# Editing a minibinder against Immediate-early protein 2

The target is Immediate-early protein 2 from Luteipulveratus, possibly just one domain of it.

Target sequence: MSVPVQIVRTSPVAAERLWEVFVDWPRHGAYVPLSRLEVTGRPGVGQVVDAITRLGPLEVHDTMRVDIWQPPSRERPGVALLTKTGRVLSGFGRLEITATGAGSRVQWDEDVRPRPAWLGRLTAPVATVPTRMLFARVVDGLVREAEQSR

Starting binder: SLAELIEEFAEKAKELVDLLEESDDDDDEEEIAEAAEKAEEALEDIMEAVGIDFSEIGFGYEFASGSSPSVVLHTLLNALQYVAIKPEEEEE

Co-folded model of the target and the binder:
Amino acid sequence: MSVPVQIVRTSPVAAERLWEVFVDWPRHGAYVPLSRLEVTGRPGVGQVVDAITRLGPLEVHDTMRVDIWQPPSRERPGVALLTKTGRVLSGFGRLEITATGAGSRVQWDEDVRPRPAWLGRLTAPVATVPTRMLFARVVDGLVREAEQSR
Amino acid sequence: SLAELIEEFAEKAKELVDLLEESDDDDDEEEIAEAAEKAEEALEDIMEAVGIDFSEIGFGYEFASGSSPSVVLHTLLNALQYVAIKPEEEEE
């Protein structure tokens, strides 16, 4: 059983602009060394996102499918859920963006879960410090992009 | 050399990935666990060579035996990516 990594930030930018930047998934790759993200399909449920990490002969695909797609509005937070669908990595990434009086708030949750249940019998808590710092870098970078372009 | 350590990690991590992709019902559970341990050891050599103290980032305390290989792989890749970005963060 893994413990989710959660990153929360606030910004003076409107929730709609923050959403536009965050759901443009390939932008995430600029902040993750050795990685790039490729998308297939239109924004929305069913879109496929493939985060590819390469190092010499090593190539790891973190393949995901958008299972929740709720753009933000005045009455509802923006929510996107990326479910990991590959054979190597499982779990999810979840984006939540809420309008505030001063702008917006973004929350990113990342959770890597065991592959199939029988492998999961070997689970133990995993150190999240490097993972948290990496996702904080991504979130901070994307917030900066949103603030600079509006 | 650091380059040789990085190559060794890539080879060990690839072996783990290949096993995870091939295993349907985890018939190779022991082999997968061994590959995960070897990849972890290769990463520790890189971290030592670049001077990162495991205890300062809490890294080693949660790599207990019995961790899911998928979770171990994810953690090892993120740790390598963290090592790669650490010098860049000093520019800001």
């Amino acid at each position: 059983m893994s413990v989710p990594v959660q990153i929360v930030r606030t910004s003076p930018v409107a929730a709609e602009r923050l959403w536009e930047v965050f759901v443009d998934w390939p932008r995430h790759g600029a902040y993750v060394p050795l990685s790039r993200l490729e998308v297939t399909g239109r924004p929305g449920v069913g879109q496929v996102v493939d985060a590819i990490t390469r190092l010499g002969p090593l190539e790891v695909h973190d393949t995901m499918r958008v299972d929740i797609w709720q753009p933000p509005s005045r009455e509802r937070p923006g929510v996107a859920l990326l479910t990991k669908t590959g054979r190597v990595l499982s779990g999810f990434g979840r984006l939540e963006i809420t309008a505030t009086g001063a702008g917006s708030r973004v929350q990113w949750d990342e959770d890597v879960r065991p592959r199939p249940a029988w492998l999961g019998r070997l689970t133990a808590p995993v150190a999240t410090v490097p993972t948290r710092m990496l996702f904080a870098r991504v979130v901070d970078g994307l917030v900066r992009e949103a603030e600079q372009s509006r | 050399s650091l380059a040789e350590l990085i190559e060794e990690f890539a080879e060990k991590a690839k072996e783990l990935v290949d096993l995870l992709e091939e295993s349907d019902d985890d018939d190779d559970e022991e082999e997968i666990a061994e590959a995960a341990e070897k990849a972890e050891e290769a990463l520790e050599d890189i971290m030592e060579a670049v001077g990162i103290d495991f205890s300062e980032i809490g890294f080693g305390y949660e790599f207990a035996s019995g961790s899911s290989p998928s979770v171990v792989l994810h953690t090892l890749l993120n740790a390598l990516q963290y090592v790669a970005i650490k010098p860049e963060e000093e520019e800001e």

Every structure and binding effect here, however plausible, is computed rather than measured.

## Step 1: S68T + L77R + E89R

Annotation for the binder: S68T + L77R + E89R is predicted to weaken binding. Loop residue Thr68 extends serine's contact with target Pro114 to Leu119 and Gly120. In helix 4, binder Arg77 keeps leucine's contact with target Val60 and adds a salt bridge to Asp62, while position 89 remains unengaged. Existing salt bridges to target Arg87 and Arg137 disappear, perhaps outweighing the gains. The starting design remains the incumbent.

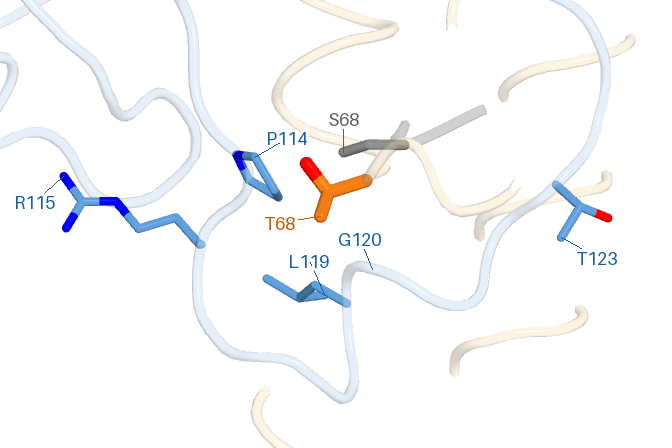
S68T near target Pro114, Leu119 and Gly120, with the old side chain gray, the new one orange and target residues blue. The close-ups each come from a single predicted structure, whose polar contacts are dashed; the text goes by what most predictions agree on, which may be fewer bonds.

## Step 2: A10K + I57R + N78G

I'd call A10K + I57R + N78G a heavy predicted loser, with no reliable bound structure. In the incumbent, Ala10 in helix 1 rests against target Leu55 and Pro57, and the binder's loop residue Ile57 grazes target Val129. Binder Asn78, in helix 4, hydrogen-bonds to target Thr131, which a glycine side chain cannot do. Glycine may also loosen the helix, though no edit is isolated.

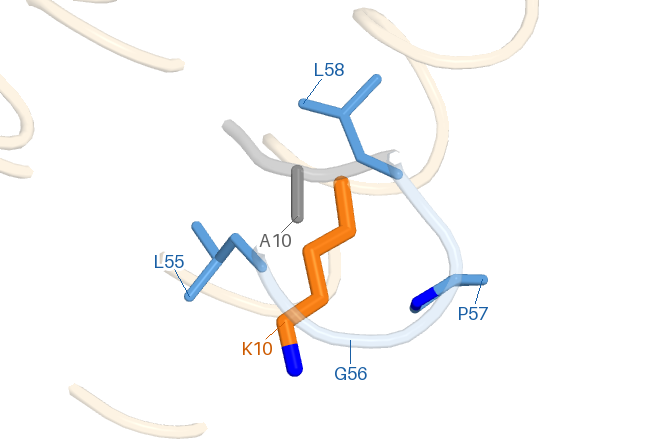
A10K beside target Leu55, Gly56, Pro57 and Leu58.

## Step 3: E21Q + D26Q

When it comes to E21Q + D26Q, predicted binding gets worse. Binder Gln21, in helix 1, keeps the backbone hydrogen bond to target Arg87 but loses Val88, and loop residue Gln26 only brushes target Trp118, where aspartate sat closely. Removing negative charge near an arginine-bearing surface may also hurt.

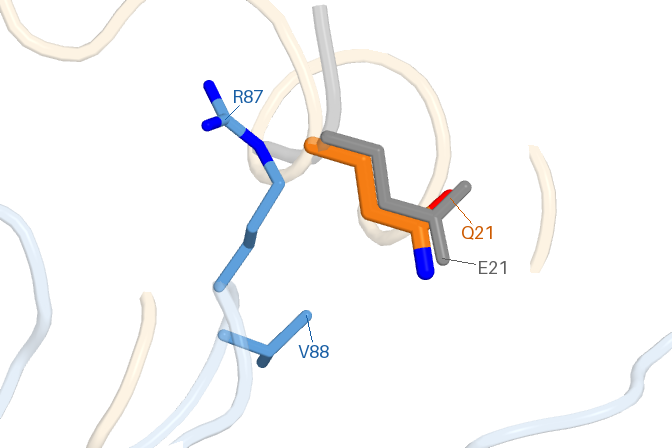
E21Q beside target Arg87 and Val88.

## Step 4: D26E + Q81N

The D26E + Q81N variant's affinity is estimated to be lower than the incumbent's. Binder Glu26 preserves both the charge and the contact with target Trp118. In helix 4, the shorter Asn81 trades hydrogen bonds to target Ser35 and the Pro33 backbone for one to the Leu34 backbone, and gains contact with Val32. Either edit could be responsible.

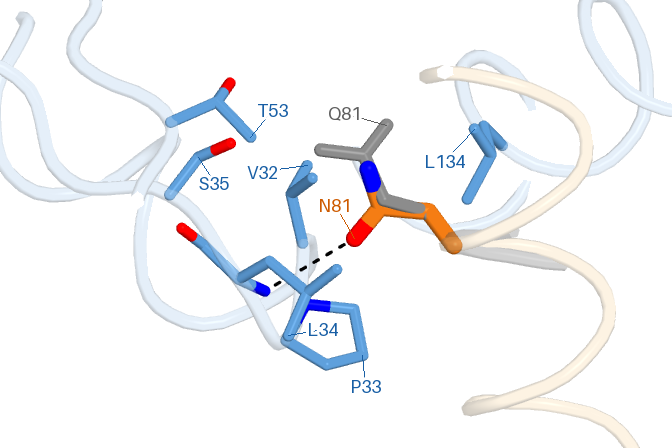
Q81N among target Val32, Pro33, Leu34, Ser35 and Leu134.

## Step 5: F9L + L73F + E89K

Annotation: F9L + L73F + E89K makes predicted binding far worse, leaving no trustworthy complex. In the incumbent, Phe9 lies against target Leu55, Leu73 skims target Val88, and Glu89 has no steady partner. Shrinking a side chain in helix 1 while enlarging one in helix 4 might disturb the binder's own packing.

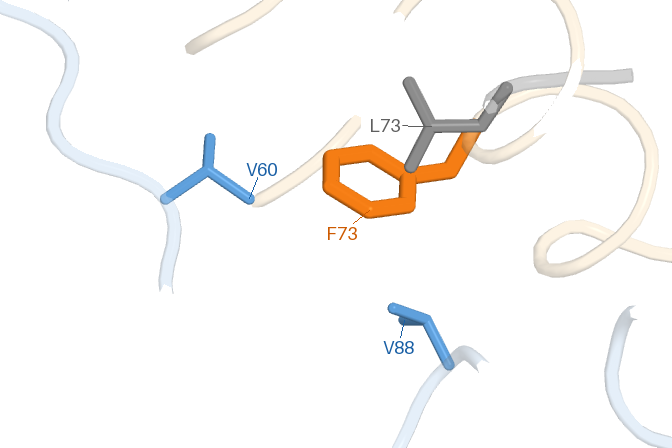
L73F near target Val60 and Val88.

## Step 6: Q81F + I85A

I'd call Q81F + I85A a predicted loser. Binder Phe81 still meets target Pro33 and Leu134, but its ring cannot make glutamine's hydrogen bonds. A helical turn away, Ala85 gives up isoleucine's contact with target Pro33 and scarcely reaches Arg137, whose salt bridge to binder Glu88 also goes. This patch seems to need both polar pairing and nonpolar bulk.

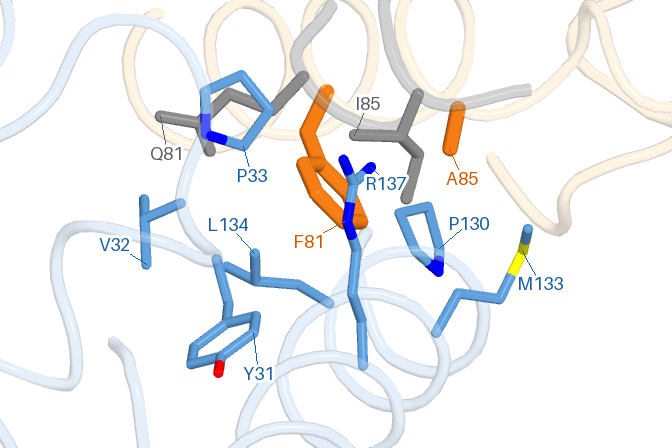
Q81F + I85A near target Pro33, Leu134 and Arg137.

## Step 7: E21Y + S67R

With E21Y + S67R, predicted binding gets better. Binder Tyr21 retains the backbone hydrogen bond to target Arg87 but drops the Val88 contact. Loop residue Arg67 finds no steady partner, where serine grazed target Leu122 through Ala124. The contacts do not explain the gain. Both edits carry forward into a new incumbent.

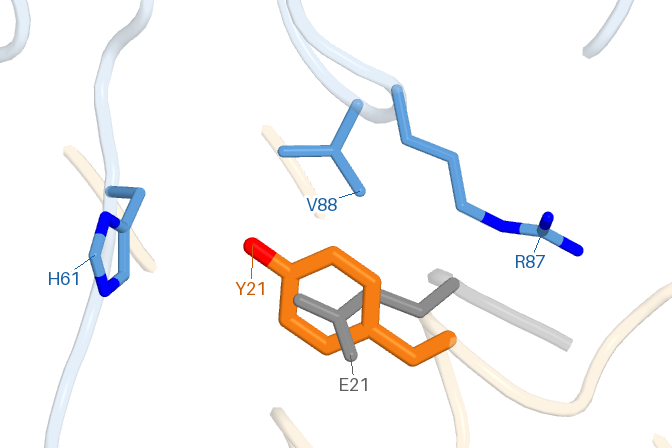
E21Y near target His61, Arg87 and Val88.

## Step 8: K14V + L73Y

The K14V + L73Y variant's affinity is estimated to be far below the incumbent's, and its placement is uncertain. In helix 1, binder Lys14 lays its long chain against target Pro57 and Leu58, a reach valine probably lacks. Binder Leu73 only skims target Val60. An aromatic there again accompanies a collapse, suggesting limited room, though neither case isolates it.

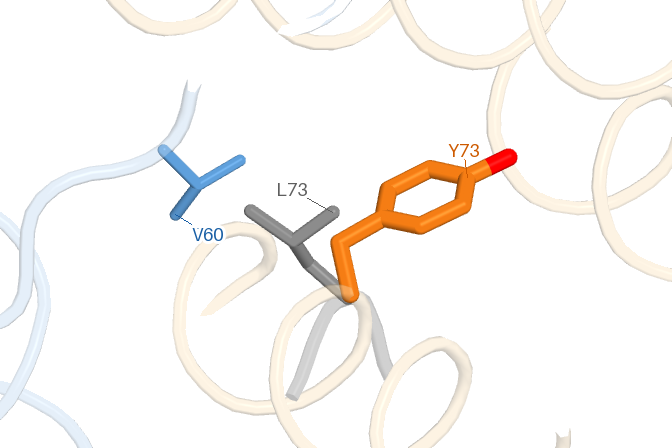
L73Y near target Val60, with the variant laid onto the earlier design's pose.

## Step 9: Y21E + H74Y

Annotation: Y21E + H74Y leaves predicted binding about the same. Binder position 21 keeps its backbone hydrogen bond to target Arg87, as might be expected of a main-chain interaction. In helix 4, Tyr74 meets the same target residues as histidine: Leu89, Val112 and Val126. Both edits may be neutral, or they may cancel. Neither is kept.

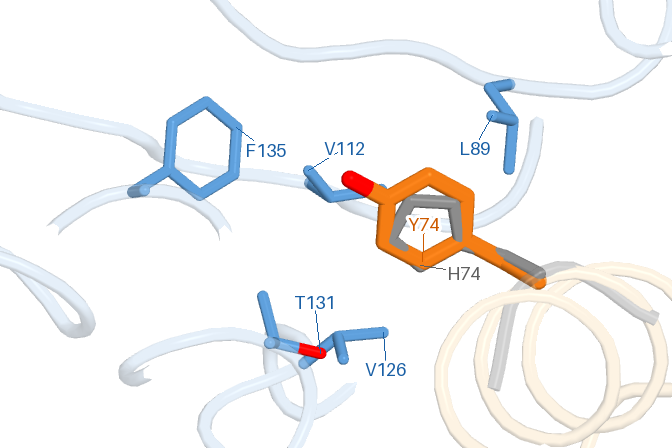
H74Y among target Leu89, Val112, Val126, Thr131 and Phe135.

## Step 10: L20F + D24F

I'd call L20F + D24F a loser for predicted binding. Binder Phe20, in helix 1, settles against target Trp118, which leucine only brushed, and loop residue Phe24 meets target Arg115 and Trp118. But the salt bridge from binder Asp24 to target Arg87 is gone, and the added aromatic contact apparently fails to compensate.

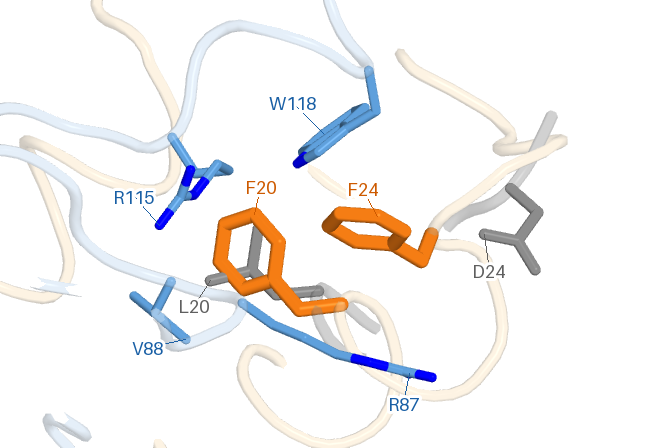
L20F + D24F near target Arg87, Val88, Arg115 and Trp118.

## Step 11: P69K + Y82T

As for P69K + Y82T, predicted binding gets far worse, and no dependable arrangement emerges. Both edits remove rings from helix 4: binder Pro69 rests against target Trp118, and binder Tyr82 covers target Pro130 and Met133. Flexible lysine and small threonine are plausibly poor substitutes on these nonpolar surfaces.

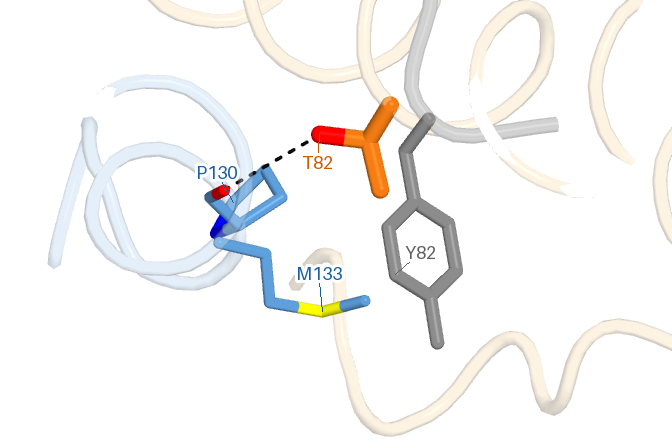
Y82T beside target Pro130 and Met133.

## Step 12: V71I + T75E

The V71I + T75E variant's affinity is estimated to be higher than the incumbent's. In helix 4, the larger Ile71 keeps target Pro114 and exchanges Val126 for Val3, Val112 and Arg113. Where threonine simply touched target Thr128, binder Glu75 hydrogen-bonds to its backbone and side chain, and to Thr131. A carboxylate suits these hydrogen-bond donors.

Nearby, binder Ile57 gains a backbone-to-backbone hydrogen bond with target Val129, and binder Phe63 meets target Thr128, suggesting the whole loop is better held. Both edits join the incumbent.

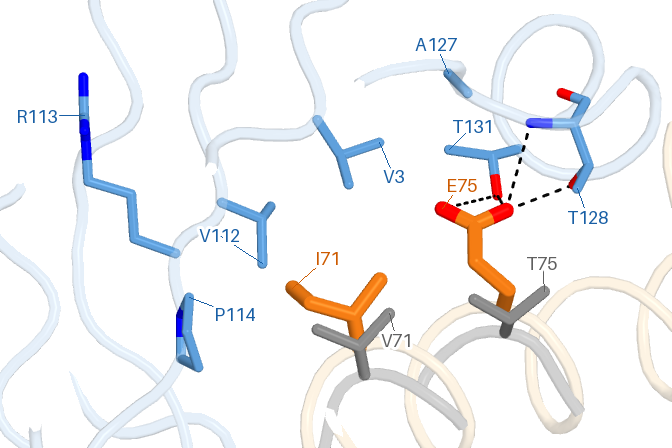
V71I + T75E among target Val3, Val112, Arg113, Pro114, Thr128 and Thr131.

## Step 13: A33Y + A79L

Annotation: A33Y + A79L makes little predicted difference to binding. Binder Tyr33, in helix 2, reaches farther than alanine and hydrogen-bonds to the backbone of target Gly120 and Arg121. Leu79, in helix 4, merely keeps the contact with target Pro130. Losing the backbone bond to target Val129 may offset the gains. The incumbent stays.

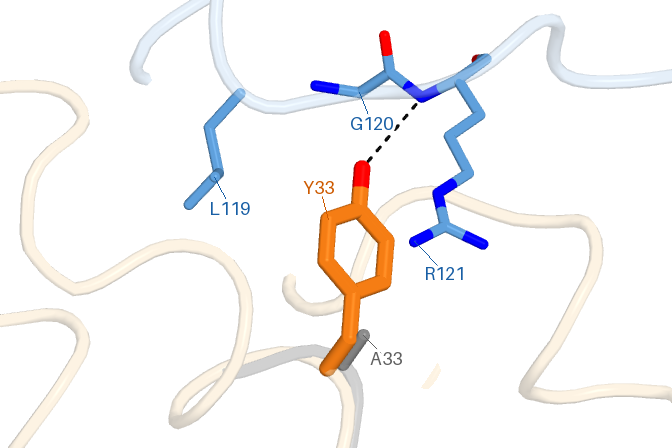
A33Y beside target Leu119, Gly120 and Arg121.

## Step 14: D26Y + F59D + E75N

I'd call D26Y + F59D + E75N a predicted loser. Binder Tyr26 picks up target Leu119, but loop residue Asp59 gives up phenylalanine's close fit against target Thr128 and Pro130. The shorter, neutral Asn75 bonds to the backbone of target Pro125 and Ala127 instead of the threonines. The bond to target Val129 also goes, so a loosened hold on this loop is a likely cause.

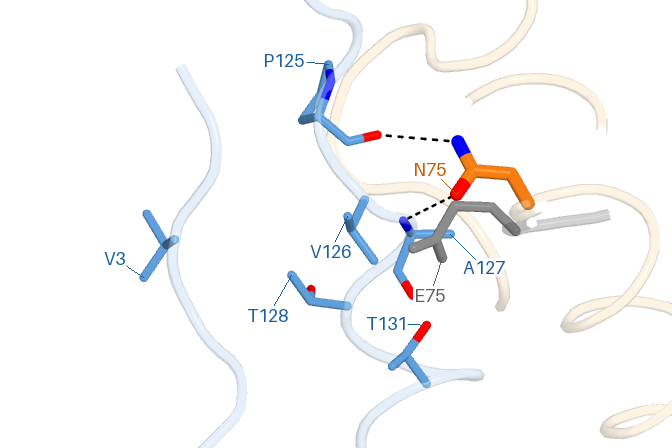
E75N near target Pro125, Val126, Ala127, Thr128 and Thr131.

## Step 15: I57Q + H74F + Q81N

When it comes to I57Q + H74F + Q81N, predicted binding improves. Binder Gln57 preserves the backbone bond to target Val129. Phe74 keeps target Leu89 and Val112 and adds Thr131 and Phe135, a largely nonpolar pocket that plausibly suits phenylalanine better than histidine. Binder Asn81 again bonds to the target's Leu34 backbone. It also appeared in the weaker step 4 variant, so its own contribution is unclear. All three edits carry forward.

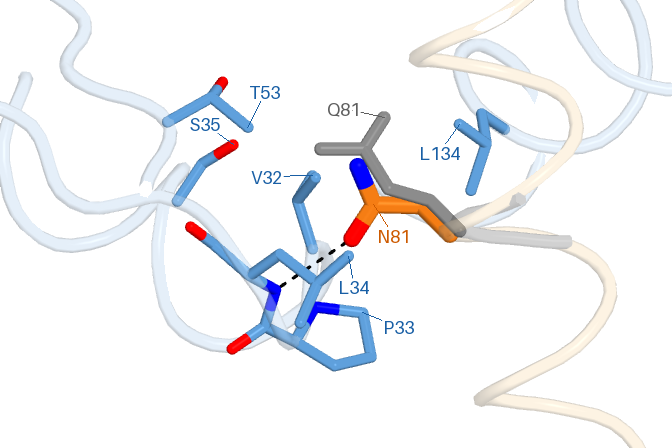
Q81N beside target Val32, Pro33, Leu34, Ser35 and Leu134.

## Step 16: E75V + L80I + N81Q

The E75V + L80I + N81Q variant's affinity is estimated to be far lower than the incumbent's. Binder Val75 touches target Val126 but cannot hydrogen-bond to the threonines, and the binder's Gln57, Phe59 and Phe63 all lose interactions with that loop. In helix 4, β-branched Ile80 only grazes target Leu34 and Leu55, which leucine fitted closely. Binder Gln81 recovers its original bonds. Losing Glu75 is a plausible cause, as in step 14, but is not isolated.

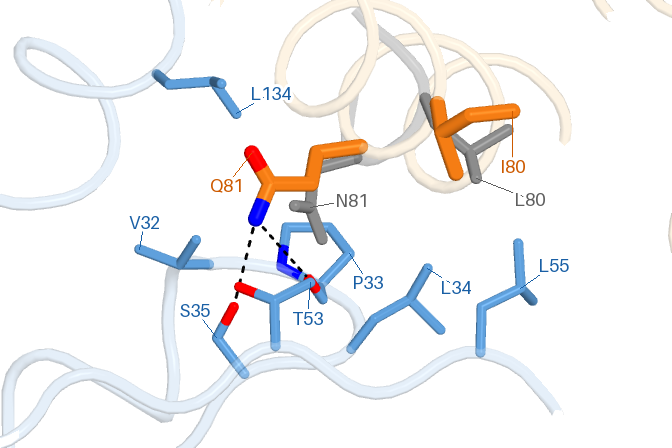
L80I + N81Q near target Pro33, Leu34, Ser35 and Leu55.

## Step 17: E29L + G66D

Annotation: E29L + G66D is predicted to weaken binding greatly. In helix 2, Leu29 replaces an unengaged glutamate and brushes target Trp118 and Leu119. In helix 3, Asp66 is as marginal as glycine, grazing target Arg121 and Leu122. Farther away, binder Ile71, Glu75 and Leu80 each lose an interaction. Replacing glycine may strain the backbone, but the local contacts do not explain so large a drop.

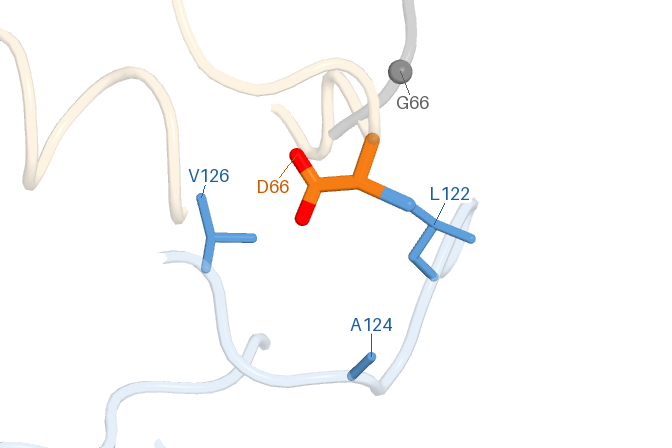
G66D near target Leu122, Ala124 and Val126.

## Step 18: A10Q + F59L

I'd call A10Q + F59L a heavy predicted loser, with no credible bound structure. Binder Ala10 sits against target Leu55, where glutamine, like lysine earlier, may be too long. Binder Leu59 removes the ring that covers target Thr128 and Pro130. Either edit could account for the loss.

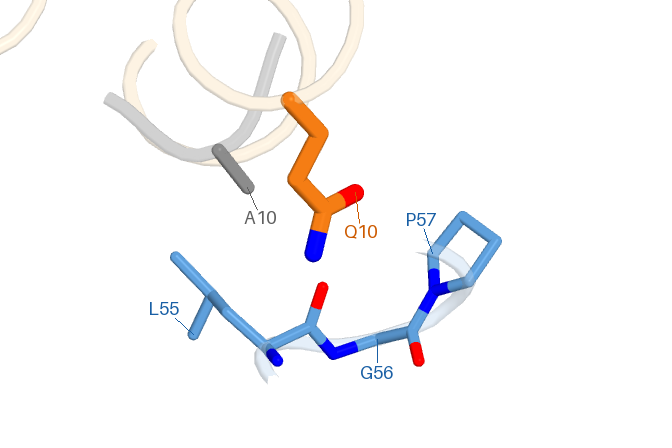
A10Q beside target Leu55, Gly56 and Pro57.

## The resulting design

The best design is the step 15 incumbent, predicted to bind far better than the start. It carries E21Y + I57Q + S67R + V71I + H74F + T75E + Q81N.

Final sequence: SLAELIEEFAEKAKELVDLLYESDDDDDEEEIAEAAEKAEEALEDIMEAVGIDFSEQGFGYEFASGRSPSIVLFELLNALNYVAIKPEEEEE

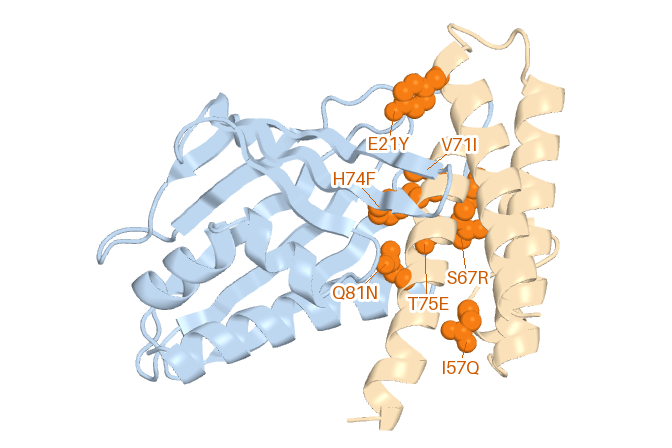
The whole final complex, with the target pale blue, the binder pale orange and side chains that differ from the start as orange spheres.

## What this target wants

The predictions favor an interface carried by binder helix 4, though edits always came in groups, so individual preferences are inferred. They favor isoleucine at 71 against target Val112 and Pro114, phenylalanine at 74 between target Leu89 and Phe135, and Glu75 and Asn78 bonding to the target's Thr128–Thr131 stretch. Binder Phe59, Phe63, Tyr82 and the backbone at 57 reinforce that grip.

Around target Pro33 and Leu34, the models favor a hydrogen-bonding amide at binder position 81, flanked by Leu80 and Ile85, with Glu88 facing target Arg137. In helix 1, Phe9, a small Ala10 and a long Lys14 suit the target's Leu55–Leu58 surface.

The predictions disfavor long side chains at binder position 10, aromatics at 73, replacing Gly66 or Pro69, and shrinking 59, 82 or 85. They also caution against trading the polar interactions at 24, 75, 78 and 81 for nonpolar contact, or adding peripheral contacts at the expense of the hold on the target's Thr128 loop.